The target was the phosphopantetheine-binding protein from Archangium.

Target sequence: MSGDAKQRIRGFIAGLVEGHAGNTVFSDSESLFQSGRLDSMSAVELVTFLETEFGIDFANVDFDIAMLDSVDLIEGFVAPMLRPAAGGMSARR

Starting binder sequence: SEDQIELIRLLIGIYILYKGMERLLIENGEDPEVVKEIRKIFKEHLKKLKEFEKNNDDPEEIIREFRKGLLYFIDLYFVLLKIIKRKKQ

Predicted starting complex, target first:
């Protein structure tokens, strides 16, 4: 959706991966939590980041951590909730 | 791993309850100091769970401790609901 949003997500994830030592190279499709690259506290940091940066209300969203398991998946989860008038069925422009 | 995913789900459950309580308090015009206190409780519990996980090697013990944390926040959420319902009559 927004290239800026994906870059911010990737930058935040890079910070988490770097804090966990080991291989710091990762792709946008690579598993973050099921692989064990990131721990449970990192999941809380991610959810906090997404709420603060994008206004996502996790209390009213039907989600599972599997939906946040890669940069690509996180972007796909976030994009519909940002309410931009981008190329969707609601935009006339 | 299965144990890692379970810990993640438990912590996210705690986070969701905390954000729900924060929202409930703000939407009902509660004193900002009460909101600050709930935030402090959440942060202190996260710190305690992080220290417990760091100091223990047994996944079953860690999961059990995280489940106790979740139950604590569930109870706290319902206490706040009762308090707010009484104020609204």
């Amino acid at each position: 959706m927004s290239g800026d949003a994906k870059q911010r997500i990737r930058g935040f994830i890079a910070g988490l991966v770097e804090g966990h030592a080991g291989n710091t190279v990762f792709s946008d499709s690579e598993s973050l939590f099921q692989s064990g690259r990131l721990d449970s506290m990192s999941a809380v940091e991610l959810v906090t980041f997404l709420e603060t940066e994008f206004g996502i209300d996790f209390a009213n969203v039907d989600f599972d951590i599997a939906m946040l398991d890669s940069v690509d998946l996180i972007e796909g989860f976030v994009a519909p909730m940002l309410r931009p008038a981008a190329g969707g069925m609601s935009a006339r422009r | 791993s299965e144990d890692q995913i379970e810990l993640i789900r438990l912590l996210i459950g705690i986070y969701i309850l905390y954000k729900g309580m924060e929202r409930l308090l703000i939407e009902n015009g509660e004193d900002p100091e009460v909101v600050k206190e709930i935030r402090k409780i959440f942060k202190e519990h996260l710190k305690k769970l992080k220290e417990f996980e760091k100091n223990n090697d047994d996944p079953e013990e860690i999961i059990r401790e995280f489940r106790k944390g979740l139950l604590y926040f569930i109870d706290l959420y319902f206490v706040l609901l009762k308090i707010i319902k009484r104020k609204k009559q």

All structures and binding outcomes described here were computed, and none was measured.

## Variant 1: K50H

Predicted binding of the target improved after the binder mutation K50H. On the binder's second helix, both the lysine and the histidine lay against target M41, while binder I16 lost its contact with target F58. A compact ring may suit the methionine better than a flexible, charged chain, although the contacts did not reveal the source of the gain. This variant became the incumbent, the best design so far and the basis for further mutations.

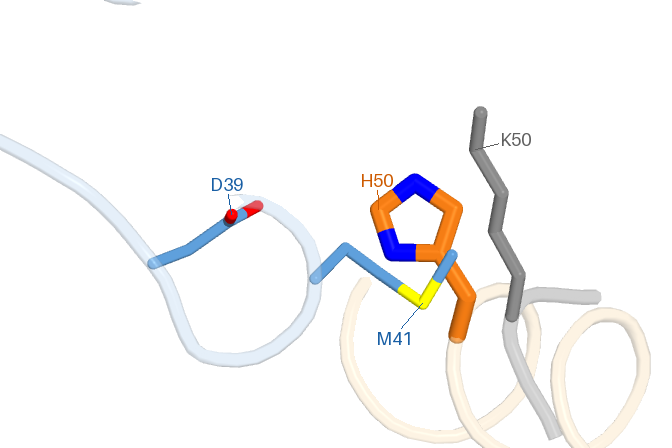
K50H beside target D39 and M41, with the old side chain in gray, the new one in orange and target residues in blue. Each close-up shows one of several predicted models, with close polar atoms joined by dashes; only those that persist from model to model count as bonds in the text.

## Variant 2: I12L

With I12L, the binder's affinity was predicted to rise. From the first helix, the isoleucine had rested on a hydrophobic patch formed by target A43, V44, V47 and F63. Leucine kept these partners and also reached target I65. Because it branches farther from the backbone, it probably fitted the patch better without adding bulk. I12L was carried forward.

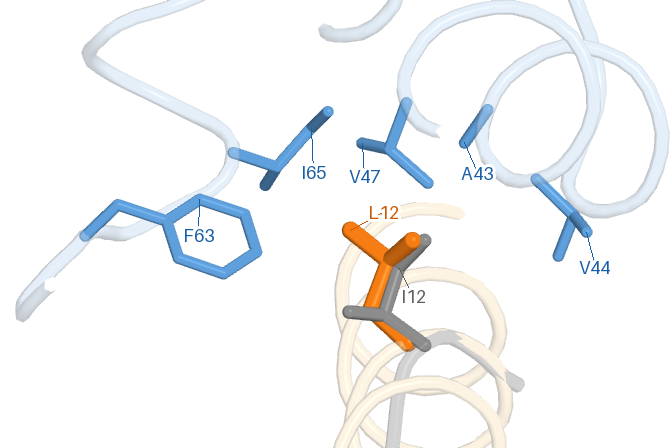
I12L among target A43, V44, V47, F63 and I65.

## Variant 3: L7R

In the model, L7R left the binder no better or worse at binding. Leucine and arginine alike only grazed target S40, suggesting that this first-helix position was peripheral enough to accept a charge. Binder L11 lost its contact with target M41 at no evident cost. The incumbent was retained.

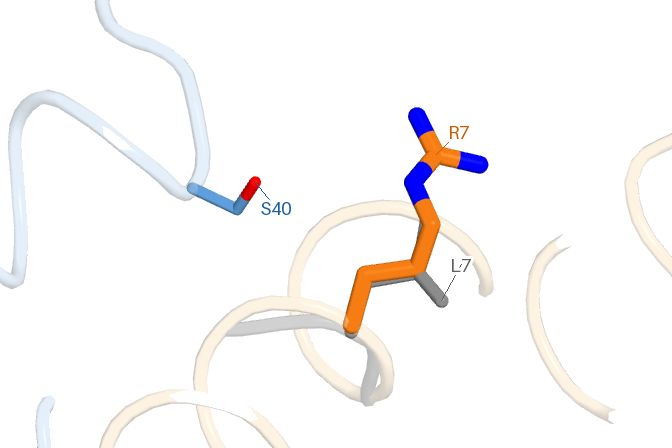
L7R near target S40.

## Variant 4: R9Y

Computed binding deteriorated after R9Y. The arginine, on the first helix, had formed a salt bridge with target D64. Tyrosine hydrogen-bonded to that aspartate and lay against both it and target I65, while binder S1 lost a backbone hydrogen bond to target Q34. The neutral ring apparently could not replace the charge pairing, and R9 was kept.

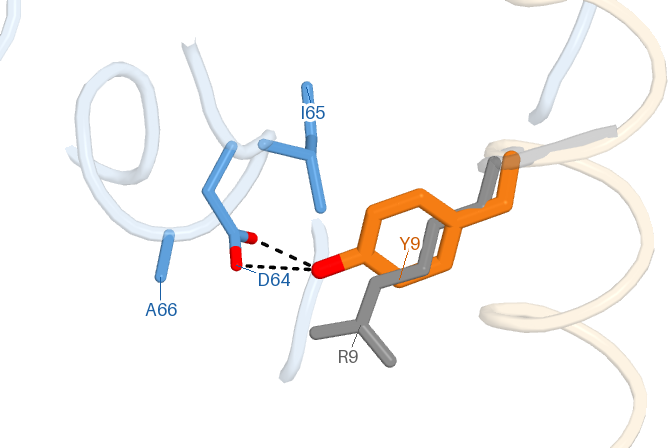
R9Y with target D64, I65 and A66.

## Variant 5: R9S

A binder carrying R9S was expected to have lower affinity than the incumbent. The short serine gave up the salt bridge to target D64 and found no stable contact in its place. Since a large and a small neutral residue had both fared worse, the positive charge was the likely asset here. The mutation was discarded.

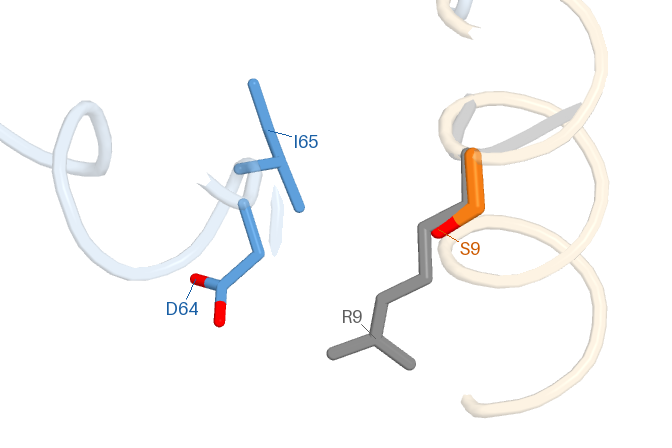
R9S near target D64 and I65.

## Variant 6: L12Y

L12Y appeared to make the modelled binder far worse at binding. Whereas leucine had nestled among target A43, V44, V47, F63 and I65, the tyrosine variant could not be placed reliably on the target. A large ring with a polar hydroxyl was plausibly a poor fit for this greasy site. The incumbent stood.

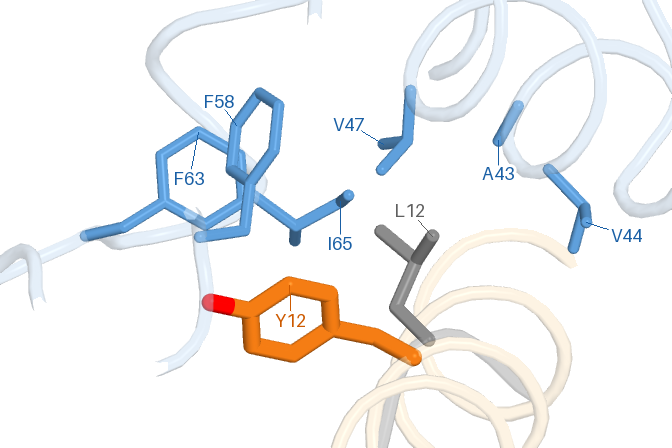
L12Y with target A43, V44, V47, F58, F63 and I65.

## Variant 7: S1D/Q4M

Predicted binding deteriorated sharply after S1D/Q4M. In the binder's N-terminal loop, D1 preserved the backbone hydrogen bond to target Q34. On the first helix, M4 rested on target D39 and S40 but could not reproduce the glutamine's hydrogen bond to the backbone of target L38. Either that loss or the added negative charge may have been responsible, and neither mutation was kept.

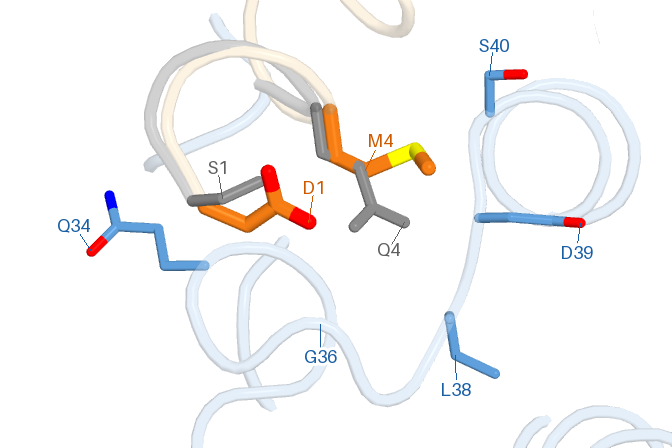
S1D/Q4M with target Q34, G36, L38, D39 and S40.

## Variant 8: E27D

With E27D, affinity was predicted to hold steady. Neither acid made a lasting contact with the target from this part of the first helix, so shortening the side chain while keeping its charge presumably left the interface undisturbed. The incumbent was unchanged.

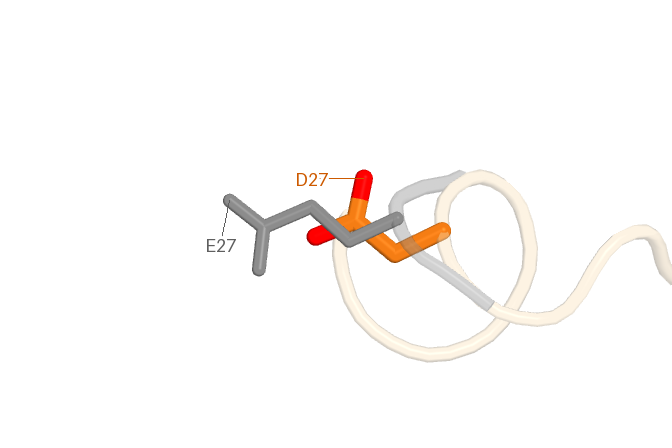
E27D, with no target residue close enough to be drawn.

## Variant 9: Y15F/L46F

In the model, Y15F/L46F left the binder much worse at binding. Binder Y15, on the first helix, had lain against target V47 and hydrogen-bonded to target E51. Phenylalanine touched target V44 and V47 but lacked the hydroxyl for that bond. On the second helix, F46 added target V44 to the leucine's contact with target M41. The extra nonpolar contact thus brought no net benefit, though the lost bond and the added bulk could not be judged separately. Both mutations were dropped.

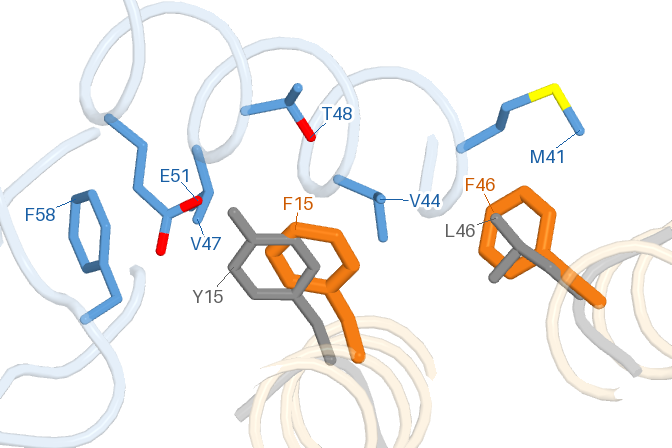
Y15F/L46F with target M41, V44, V47, T48, E51 and F58.

## Variant 10: I8K/H50Y

Computed binding fell steeply after I8K/H50Y, and no dependable arrangement of the complex emerged. In the incumbent, I8 on the first helix had been surrounded by target F33, D39, S40, A43 and I65, and H50 had rested on target M41. Burying a lysine in the largely nonpolar site around I8 was a likely cause, but the tyrosine may have contributed. The variant was set aside.

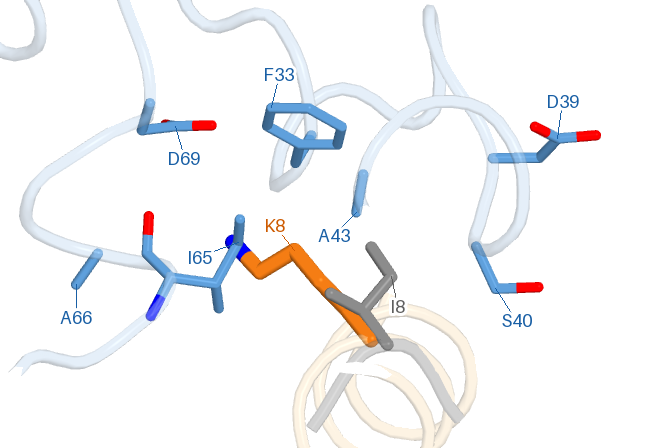
I8K, with the variant laid onto the earlier design's pose, among target F33, D39, S40, A43, I65, A66 and D69.

## Variant 11: H50K/I83L

The binder's affinity was expected to fall with H50K/I83L. The restored lysine still met target M41, and position 83, on the third helix, had no persistent target contact with either residue. Binder Y15 gained contact with target V44, while binder E53 lost a hydrogen bond to target S40. The result agreed with the earlier preference for histidine, although I83L could have acted indirectly. The incumbent was retained.

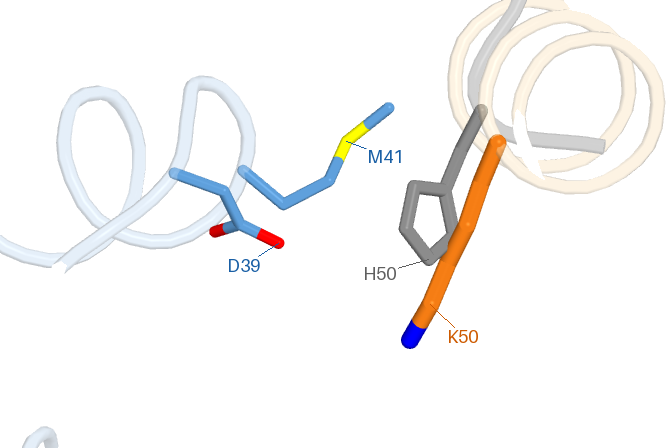
H50K beside target D39 and M41.

## Variant 12: Y15T

Y15T appeared to leave the modelled binder far worse at binding. Threonine touched target V44 but lost both the contact with target V47 and the hydrogen bond to target E51. Elsewhere, binder K19 settled against target E51 and binder I8 parted from target A43. A hydroxyl on so short a side chain probably could not substitute for the ring and reach of tyrosine, which was kept.

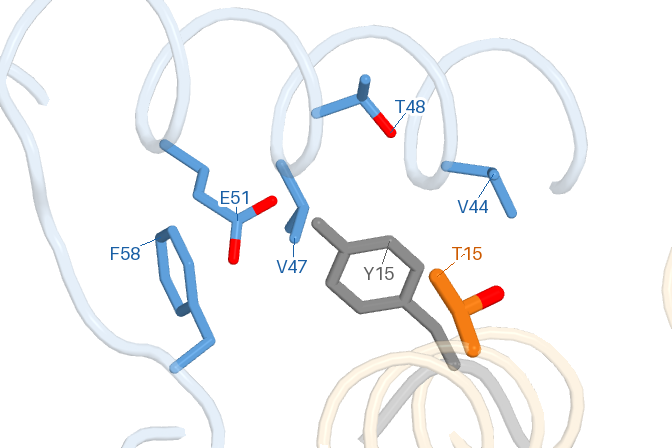
Y15T with target V44, V47, T48, E51 and F58.

## Variant 13: Y15F/I16S

Predicted binding deteriorated after Y15F/I16S. Binder F15 lay against target V47 and F58, again without the hydrogen bond to target E51. Its neighbour I16 had rested on target F63, whereas serine merely brushed target F58, A59 and F63. Binder K19 gained packing against target E51 and A59, and binder R23 against A59, but binder S1 lost its backbone bond to target Q34. Either the missing hydroxyl or the reduced hydrophobic cover could have explained the decline, and the variant was not adopted.

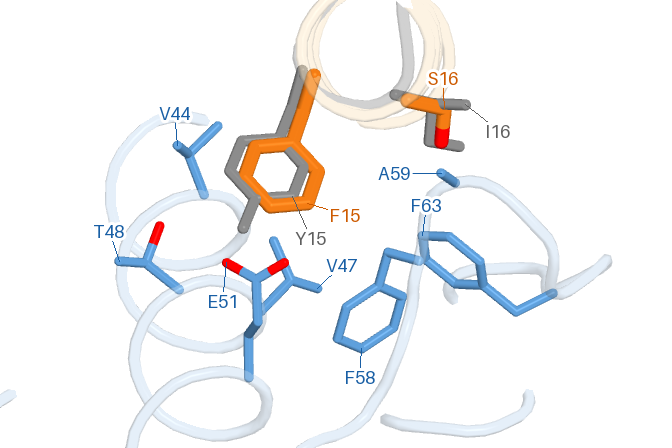
Y15F/I16S with target V44, V47, T48, E51, F58, A59 and F63.

## Variant 14: G20K

With G20K, affinity was predicted to rise. The glycine, on the first helix, had scarcely reached target A59. Lysine lay along that loop residue and hydrogen-bonded to its backbone, and binder K19 also came into contact with it. The long chain and terminal amine probably suited a loop offering both a methyl group and an accessible carbonyl, and replacing glycine may also have steadied the helix. This variant became the incumbent.

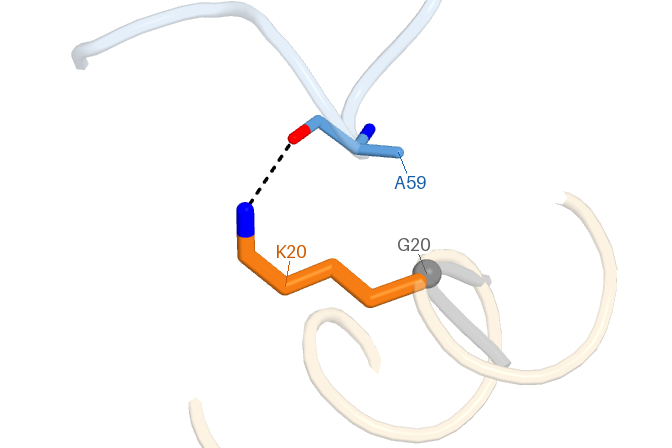
G20K beside target A59.

## Variant 15: R9Q/L11Q

In the model, R9Q/L11Q left the binder worse at binding. Binder Q9 lost the salt bridge to target D64 and only skimmed target I65. Nearby on the first helix, Q11 kept the leucine's contacts with target S40 and V44 but not M41. Binder I8, L12 and E53 also lost their respective contacts with target A43, V44 and S40. The decline matched the other replacements of R9, so the effect of L11Q remained uncertain. Neither was kept.

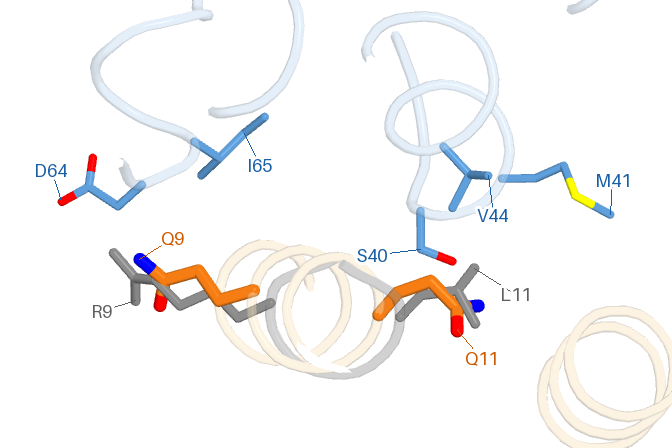
R9Q/L11Q with target S40, M41, V44, D64 and I65.

## Variant 16: Q4R/I16V

Computed binding improved after Q4R/I16V. In this incumbent, Q4 had only lightly touched target G36, L38 and D39, whereas arginine rested against G36. Valine preserved the isoleucine's contact with target F63, and binder I8 lost its contact with target A43. A longer, positive side chain may have suited the loop bearing target D39, but no salt bridge was seen and neither mutation was tested alone. Both were carried forward.

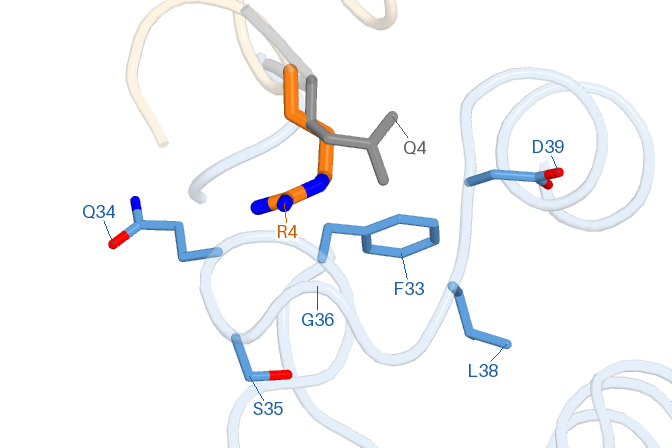
Q4R beside target F33, Q34, S35, G36, L38 and D39.

## Variant 17: F42D

A binder carrying F42D was expected to lose affinity. The phenylalanine, on the second helix, had made only marginal contact with target V44, and aspartate made no stable contact at all. Binder L46, however, came away from target M41 and V44, suggesting that F42 supported the neighbouring packing. Binder E22 no longer lay close to the like-charged target E51, but any relief was insufficient. The incumbent stood.

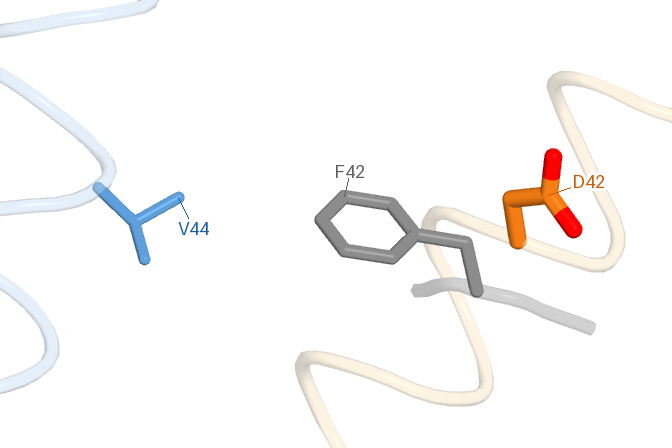
F42D near target V44.

## Variant 18: L12F

L12F appeared to make the modelled binder far worse at binding. The ring kept target V47, F63 and I65 and reached F58, but lost A43 and V44. Binder V16 also separated from target F63, and binder K19 and K20 lost their packing on target A59. Together with L12Y, this suggested that an aromatic ring was too bulky here even without a hydroxyl. L12 was retained.

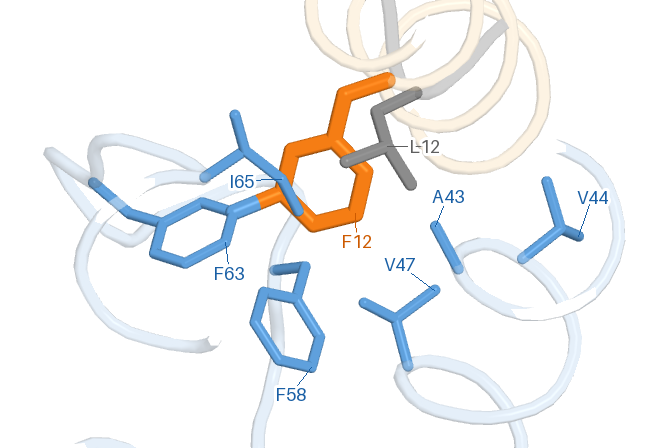
L12F among target A43, V44, V47, F58, F63 and I65.

## Variant 19: L46M/H50K

Predicted binding remained comparable after L46M/H50K. Binder M46 covered target M41 and V44 as leucine had, and K50 still met M41. Binder I8 regained target A43, and binder Y15 reached target T48. These adjustments may have offset the loss of histidine, or its advantage may have depended on its surroundings. The incumbent was kept.

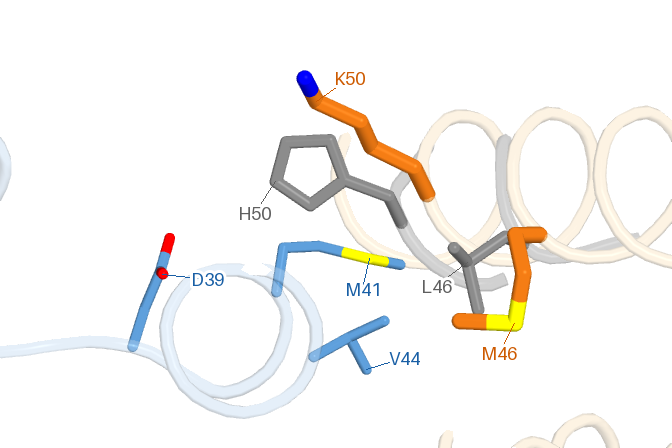
L46M/H50K with target D39, M41 and V44.

## The resulting design and the target's preferences

The best design overall was variant 16, which carried Q4R/I12L/I16V/G20K/K50H relative to the start. It was predicted to bind far better than the starting design, with a confidently modelled interface.

Final binder sequence: SEDRIELIRLLLGIYVLYKKMERLLIENGEDPEVVKEIRKIFKEHLKKLHEFEKNNDDPEEIIREFRKGLLYFIDLYFVLLKIIKRKKQ

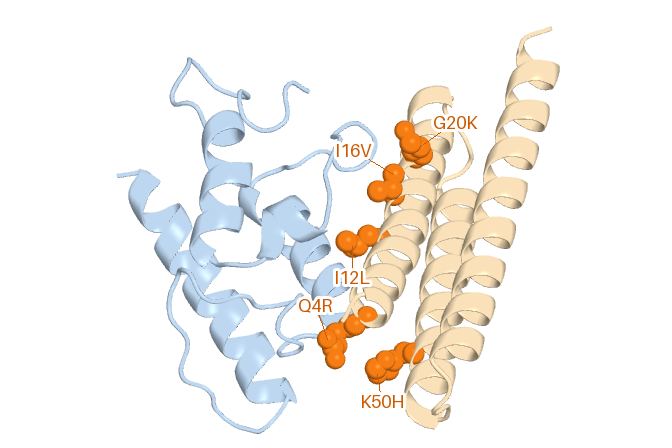
The whole final complex, with the target in pale blue, the binder in pale orange and the side chains that differ from the start as orange spheres.

The predictions favored a first helix that laid aliphatic side chains along the target's hydrophobic face. Binder I5 and I8 covered target F33, L11 met target M41 and V44, and V16 rested on target F63. At the centre, leucine at binder position 12 was preferred to isoleucine for the patch around target A43, V44, V47, F63 and I65. Tyrosine at position 15 supplied both a ring for target V47 and a hydroxyl for target E51.

Around this core, the models favored long, positive side chains: binder R9 paired with target D64, and binder K20 bonded to the backbone of target A59. Binder K19 and R23 formed salt bridges with target E51 and D57 but were never varied, and R4 was favored only jointly with V16. On the second helix, the preferred arrangement placed leucine or methionine at position 46 and, less decisively, histidine at position 50 against target M41, with F42 as apparent support.

The predictions argued against aromatic rings at binder position 12, neutral replacements for R9, a short side chain at position 15 and an acid at position 42. On the weaker evidence of paired mutations, they also disfavored burying a charge at position 8, removing the hydroxyl of Y15 and introducing S1D/Q4M.